The target is Polyketide cyclase/dehydrase.

Target sequence: MSSLHEVRHVSVSIARAPAEVYAFASNPENLPRWATGLAGTIANVGGAWIADSPAGRVTVRFVERNTLGVLDHEIVLASGATIHTPMRVVPNGSGSEVTLTLFRLEGVSDERFSEDARWVEKDLNALKRLLER

Starting binder sequence: ESLLEQLRRAFRHVPRQYQAAVDEIERERDEAVARARMAELARSFLRYNGIPPELINLGSPGAYRALRDIMRGFMSGDYDRAERAVERLAEQ

In silico complex, binder last:
């Protein structure tokens, strides 16, 4: 069906309780420590989270903090265009599974889509390493 | 390291937010506005990658076409197109 996008779920297992993982990952100030492709710096400016990115300064909008493990966020470009990033923390035994849903945009080659997934894997592994220290 | 080599390194991996911005600019019907927006986007991208934006005339029609072709090549897997476009960008 041409209206659906190919999807890849990229995940990492973290040997820490879901509440600990959520508290860290939901904190916008921690974003530069693991999501390097998104922000070099981030700051709260008048109630909005503003980050530097390869596409200029962007606004990062986080879903309201919750007890459901929802870490969805949006990247709002200077143009007003928005990139939605579905992300979840769920229990995995005594630890956690963190999953990010990546949608293939129209016209993106297999190689490019795989490269995008590899960058997501890199960021999620950085999150794992930070939390498991 | 030459300008061309710096550009090759920068465009080796283009983040999704940059990609999305180019897609949006390509939908702009006003050519002068599209060129201005692409130049602004490219300045941000080059600075992020440690490349002084003033080394390239980013406002030129040639720079616009090169930046467009770089993205079209990488998205479609036509890496020869993308590489040639990076070379053209370096010449602006």
């Amino acid at each position: 069906m041409s209206s659906l996008h190919e999807v890849r779920h990229v995940s990492v297992s973290i040997a820490r309780a879901p509440a600990e993982v959520y508290a860290f990952a939901s904190n916008p100030e921690n974003l530069p420590r693991w999501a390097t492709g998104l922000a070099g710096t981030i700051a709260n400016v008048g109630g909005a989270w503003i980050a530097d990115s390869p596409a200029g300064r962007v606004t990062v909008r986080f879903v309201e903090r919750n007890t459901l493990g929802v870490l969805d966020h949006e990247i709002v470009l200077a143009s007003g265009a928005t990139i939605h990033t579905p992300m979840r923390v769920v229990p995995n035994g005594s630890g956690s599974e963190v999953t990010l849903t990546l949608f293939r945009l129209e016209g993106v080659s297999d190689e490019r889509f795989s490269e995008d997934a590899r960058w997501v894997e890199k960021d999620l592994n950085a999150l794992k390493r930070l939390l498991e220290r | 390291e030459s300008l061309l080599e710096q550009l090759r390194r920068a465009f080796r991996h283009v983040p999704r937010q940059y990609q999305a911005a180019v897609d949006e600019i390509e939908r702009e019907r006003d050519e002068a506005v599209a060129r201005a927006r692409m130049a602004e986007l490219a300045r941000s991208f080059l600075r992020y990658n440690g490349i002084p934006p003033e080394l390239i005339n980013l406002g030129s029609p040639g720079a616009y076409r090169a930046l467009r072709d770089i993205m079209r090549g990488f998205m479609s897997g036509d890496y020869d197109r993308a590489e040639r476009a990076v070379e053209r960008l370096a010449e602006q």

Every structure here is modelled, and every verdict on binding is a prediction drawn from the modelled interface, not a measurement.

What happens when the binder takes the replacement H13K?

Predicted affinity is about the same, so the starting design remains the current lead. In a binder loop, His13 hydrogen-bonds to the target's Glu115 and Trp119 and rests against that tryptophan. Lysine keeps the packing but loses both bonds and sits near the like-charged target Lys122. New contacts from binder Pro15 and Phe74 may compensate.

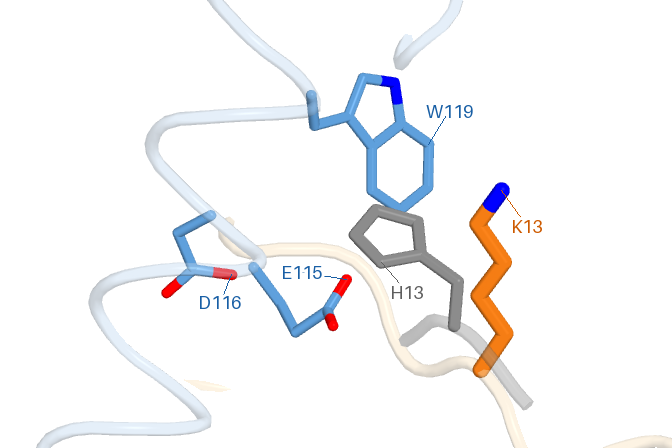
H13K, with the old side chain in gray, the new one in orange, and target Glu115, Asp116 and Trp119 in blue. Only one of the repeated predictions is pictured each time, with dashes for its possible hydrogen bonds; the text goes by what most predictions agree on, which may be fewer bonds.

How does a candidate combining E24K and S76N fare?

Its predicted affinity is far lower. In the current lead, Glu24 of helix 2 hydrogen-bonds to target Ser79, while Ser76 of helix 4 only grazes target Gly107 and Ser109. The candidate cannot be placed reliably on the target, and neither replacement can be blamed alone.

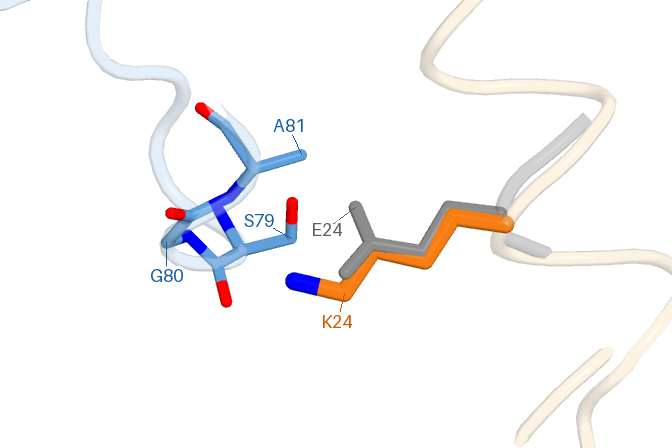
E24K, laid onto the earlier design's pose, beside target Ser79, Gly80 and Ala81.

What does L41E do in the binder's helix 3?

It is predicted to be very harmful. Leu41 lies against target Ala55, and with glutamate there, no dependable bound arrangement emerges. A likely reason is that alanine's methyl group offers a charged side chain nothing in return for the water it must shed.

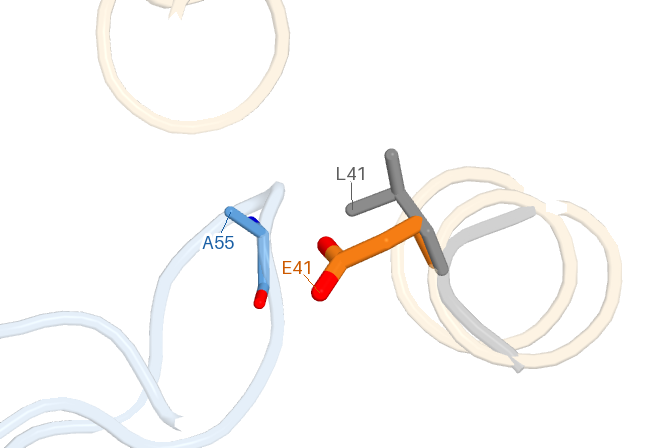
L41E, overlaid on the earlier design's pose, with target Ala55.

What about R16K, which trades one positive side chain for another?

Predicted affinity is lower. Arg16, in binder helix 2, lies against target Leu102 and Asp116. Lysine keeps the charge, which suggests that charge alone is not enough here, but the candidate's placement is too uncertain to say more.

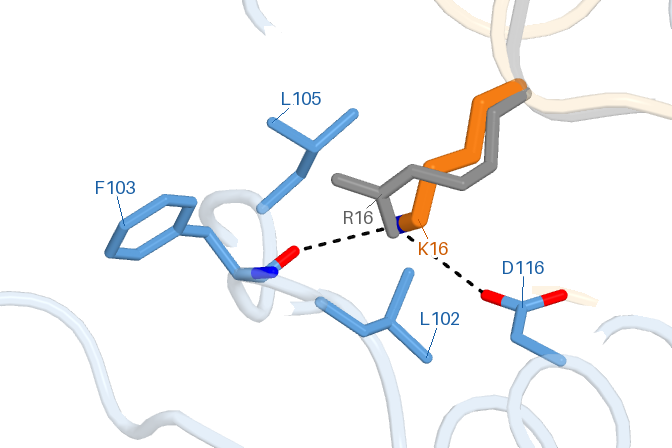
R16K among target Leu102, Phe103, Leu105 and Asp116.

How does the binder respond to Y48W in helix 3?

Predicted affinity is higher, and this candidate becomes the current lead. Tyr48 hydrogen-bonds to the backbone of target Thr36 and leans on Ser53 and Pro54. Tryptophan gives up the bond, keeps the packing, and also reaches target Gly37, Leu38 and Ala39. Its larger ring system spans two target loops, which plausibly outweighs the lost bond.

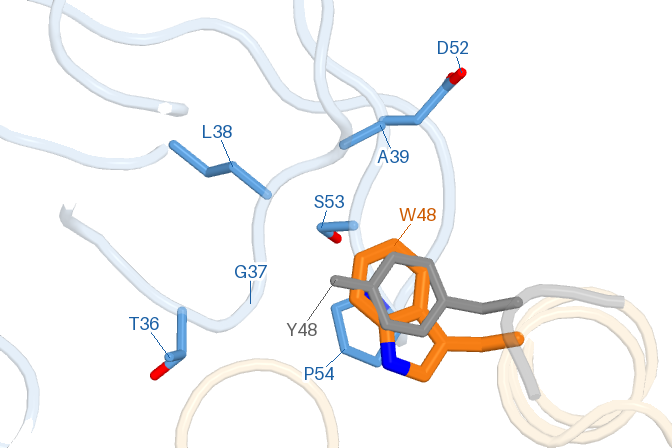
Y48W with target Thr36 to Ala39 and Asp52 to Pro54.

With Trp48 in place, what is the effect of Q19R?

The replacement is predicted to be harmless but no real help, and it is not kept. Gln19 of helix 2 only brushes the target, whereas arginine forms a salt bridge with target Asp116. Among other shifts, binder Arg16 loses its own bridge to Asp116 and its bond to the backbone of target Phe103, so the gain looks more like a trade.

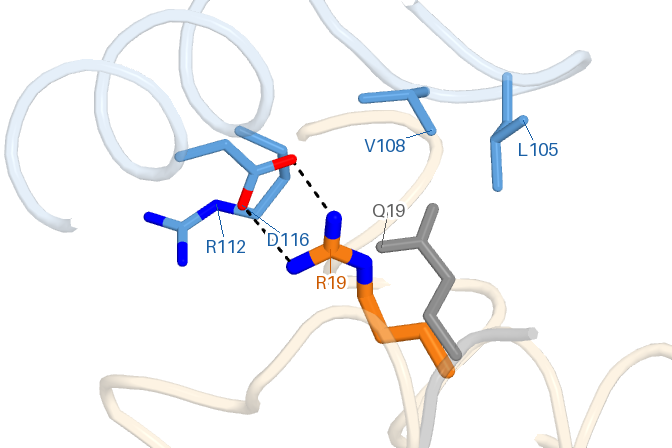
Q19R near target Leu105, Val108, Arg112 and Asp116.

What comes of A21R, further along helix 2?

Predicted affinity is much lower. Binder Ala21 makes only slight contact with target Leu77, and the arginine candidate has no trustworthy bound model. A long, charged side chain may fit poorly beside that nonpolar residue.

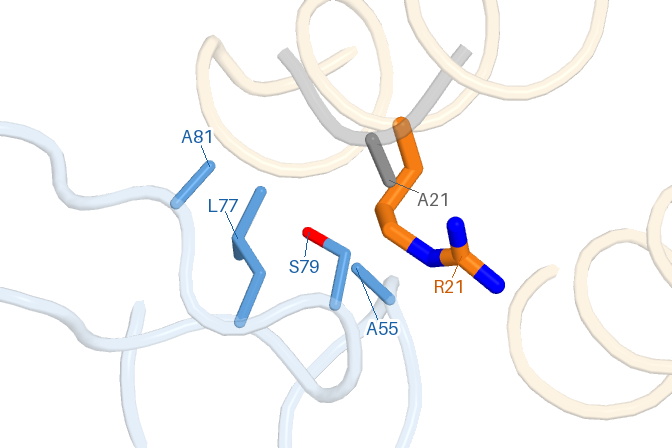
A21R with target Ala55, Leu77, Ser79 and Ala81.

And if A21K is paired with V14R?

Together they are predicted to be very harmful. In the current lead, the backbone of loop residue Val14 hydrogen-bonds to target Arg112, and Ala21 sits at the edge of target Leu77. The new contacts cannot be read with confidence. Repulsion from Arg112 and another long, charged residue at position 21 are both possible causes.

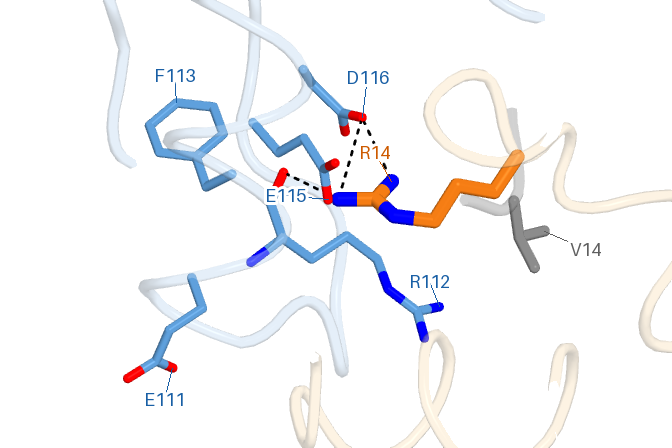
V14R near target Glu111, Arg112, Glu115 and Asp116.

Where does Y18V, in helix 2, leave the binder?

Predicted affinity is far higher, making this the current lead. Tyr18 scarcely meets target Pro54 and Ala55 in the Trp48 design, while valine settles against both. A compact nonpolar side chain seems to fit this loop better than a long aromatic one, even though binder Val14 loses its backbone bond to target Arg112.

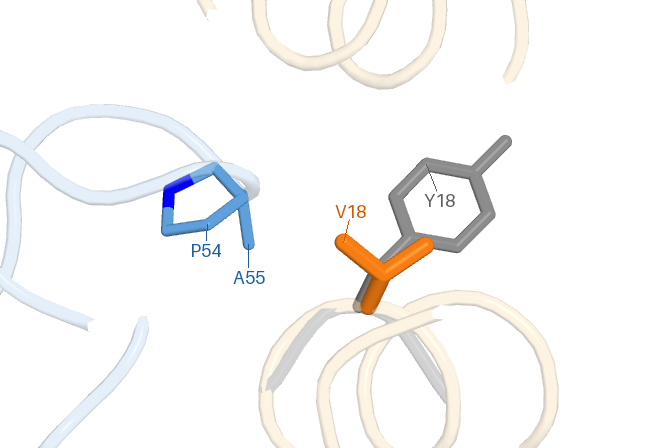
Y18V beside target Pro54 and Ala55.

What if helix 3 takes both S44I and W48V?

This candidate has far lower predicted affinity. Binder Ser44 touches target Ala55, and Trp48 covers target Gly37 to Ala39, Ser53 and Pro54. With both replaced, the binder finds no convincing position. Valine is probably too small to span both loops, though this pair alone cannot separate the two effects.

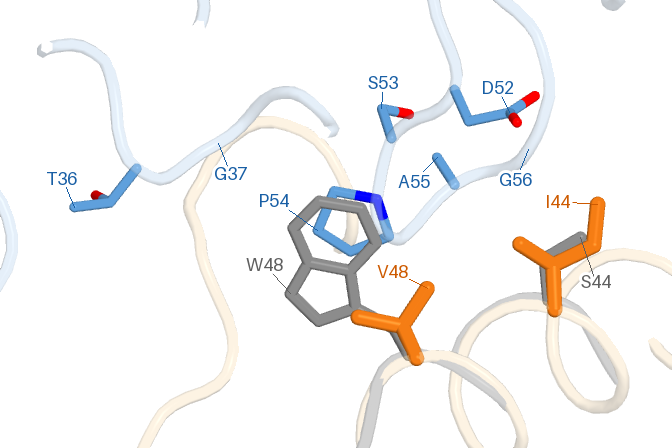
W48V and S44I, laid onto the earlier design's pose, with target Thr36, Gly37 and Asp52 to Gly56.

How do Q17H and W48L work out together?

The pair is predicted to be strongly harmful. Binder Gln17 hydrogen-bonds to the backbone of target Gly37 and touches Ile83, whereas histidine bonds to target Ser53 and touches Ile75. Binder Leu48 still meets Ser53 and Pro54 but no longer reaches Gly37 to Ala39. That shrunken coverage may matter, but other contacts also shift and neither replacement is isolated.

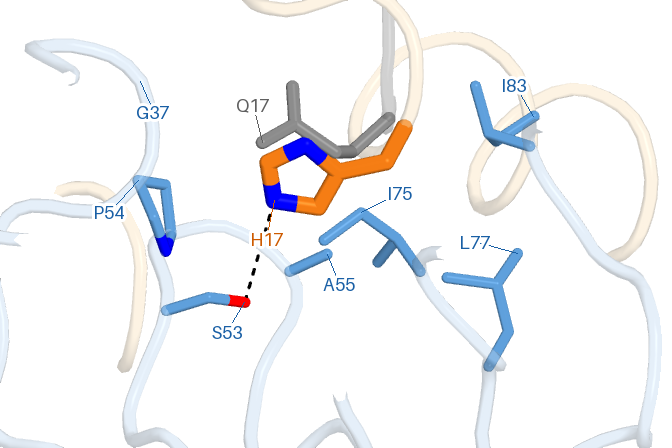
Q17H amid target Gly37, Ser53, Ile75 and Ile83.

What does Q19I bring?

Predicted affinity is essentially unchanged, and the current lead stands. There, Gln19 touches target Leu105 and hydrogen-bonds to Asp116. Isoleucine loses the bond and only skims Leu105 and Arg112, while binder Val14 regains its backbone bond to Arg112. The glutamine's contacts appear dispensable.

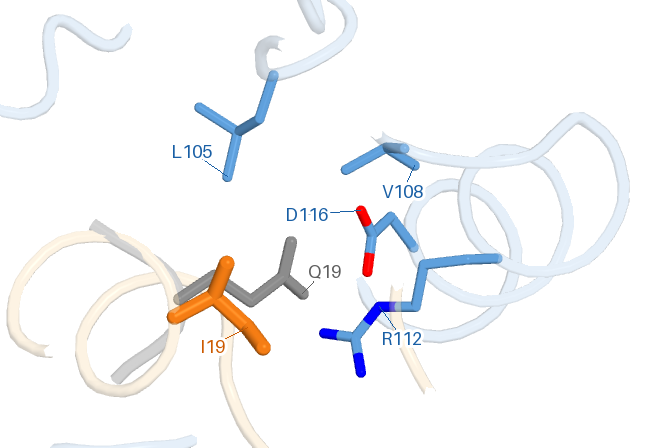
Q19I with target Leu105, Val108, Arg112 and Asp116.

How does R16W compare with the current lead?

Its predicted affinity is much lower. Binder Arg16 lies along target Leu102 and Leu105, hydrogen-bonds to the Phe103 backbone and forms a salt bridge with Asp116. Tryptophan exchanges all of this for contact with target Ile83, suggesting that its bulky rings cannot occupy the same niche.

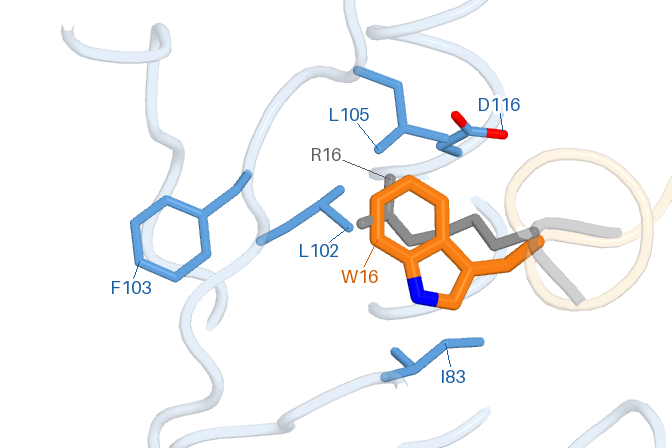
R16W near target Ile83, Leu102, Phe103, Leu105 and Asp116.

What follows from M75L in binder helix 4?

It is predicted to be harmless, with no clear gain, so methionine stays. Both residues hydrogen-bond to target Ser109 through their backbone, which probably explains why this side-chain swap matters little.

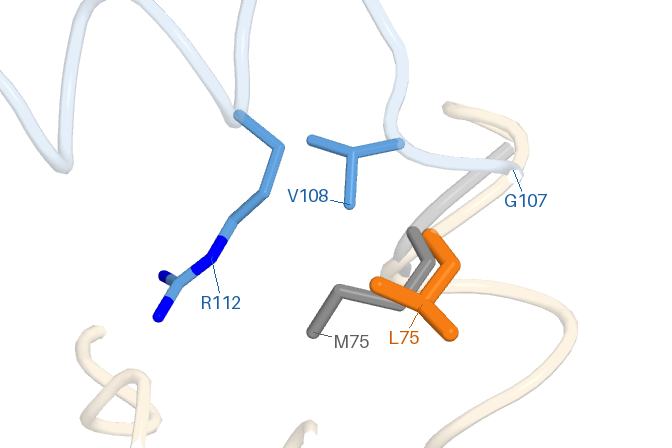
M75L beside target Gly107, Val108 and Arg112.

What does S44I do on its own?

Predicted affinity is lower. Binder Ser44 rests on target Ala55, but isoleucine meets Gly56 instead. Binder Phe45 and Arg16 also lose their hydrogen bonds to the backbones of target Pro54 and Phe103, so the branched side chain may nudge the binder out of register. The drop is smaller than with S44I and W48V together, implying that W48V adds harm in that pair.

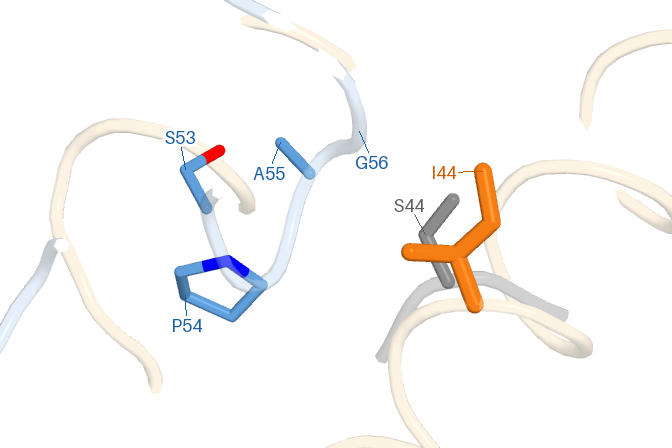
S44I alongside target Ser53, Pro54, Ala55 and Gly56.

How does a candidate with Q17V do?

The replacement is predicted to be helpful and joins the current lead. Valine gives up the glutamine's bond to the backbone of target Gly37, keeps contact with Ile83, and adds Leu38, Pro54 and Ala55. Binder Trp48 also gains target Gly40. These largely nonpolar surroundings probably suit a small hydrophobic side chain better than an amide.

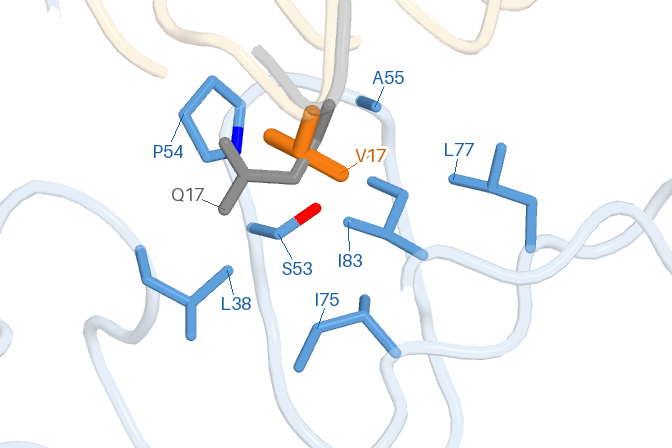
Q17V among target Leu38, Pro54, Ala55 and Ile83.

What results from combining R16Y and F74Y?

Predicted affinity is higher, and both are carried into the current lead. Binder Tyr16 preserves the arginine's packing with target Leu102, Leu105 and Asp116 and its bond to the Phe103 backbone, while adding Ile83. In helix 4, Phe74 hardly reaches target Arg112, but Tyr74 lies against it and hydrogen-bonds to it. Binder Ala20 and Met75 gain packing too. Either replacement, or both, could be responsible.

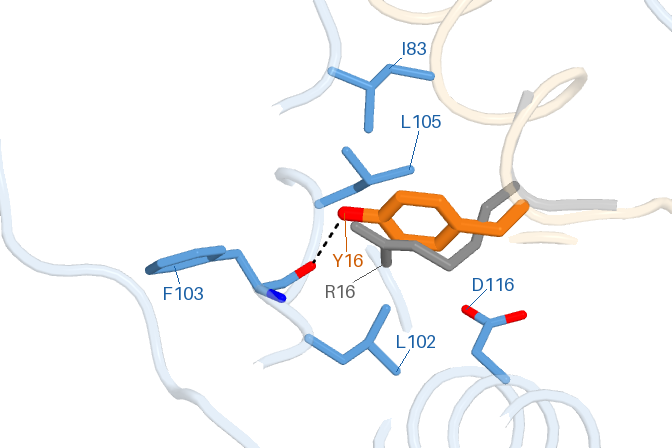
R16Y with target Ile83, Leu102, Phe103, Leu105 and Asp116.

What is the effect of A20S in helix 2?

Predicted affinity holds about level, and alanine is retained. Binder Ala20 touches target Ile83 and Leu105, while serine keeps only Ile83. Its similar size may be why it is tolerated.

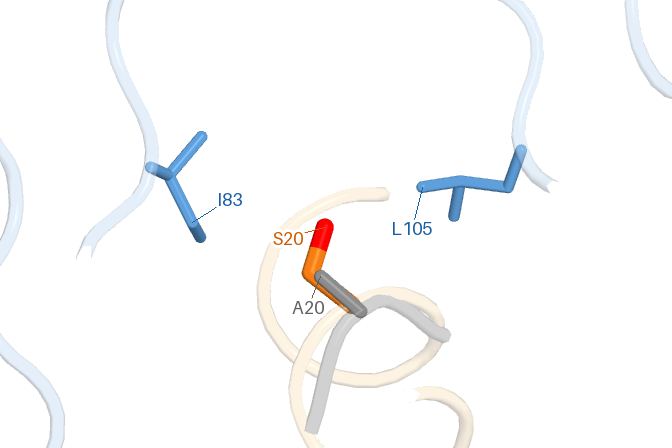
A20S beside target Ile83 and Leu105.

Which design comes out best overall?

It is the one carrying R16Y, Q17V, Y18V, Y48W and F74Y. Its predicted affinity is far higher than the starting design's, and its interface is modelled with confidence.

Its sequence: ESLLEQLRRAFRHVPYVVQAAVDEIERERDEAVARARMAELARSFLRWNGIPPELINLGSPGAYRALRDIMRGYMSGDYDRAERAVERLAEQ

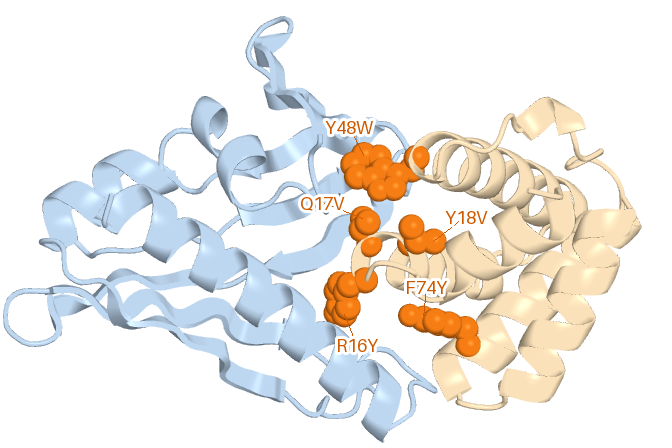
The whole final complex, with the target in pale blue, the binder in pale orange, and side chains that differ from the start as orange spheres.

So what does this target want from a binder?

The predictions favor close nonpolar packing around the target's Pro54 and Ala55: compact valines at binder positions 17 and 18, leucine at 41, and a small residue at 44, next to the backbone bond from Phe45. At position 48 they favor tryptophan, broad enough to reach the target's Gly37 loop as well.

At binder position 16, they favor a side chain that both lies along target Leu102 and Leu105 and hydrogen-bonds to the Phe103 backbone. Arginine and tyrosine each do this, and the best design pairs Tyr16 with a Tyr74 that engages target Arg112. Binder positions 13, 19, 20 and 75 tolerate the replacements tried.

The predictions disfavor glutamate at 41, long positive side chains at 21, isoleucine at 44, and lysine or tryptophan at 16. Smaller aliphatic residues at 48 also look unfavorable, as do V14R, Q17H, E24K and S76N, though the evidence for each comes only from paired replacements.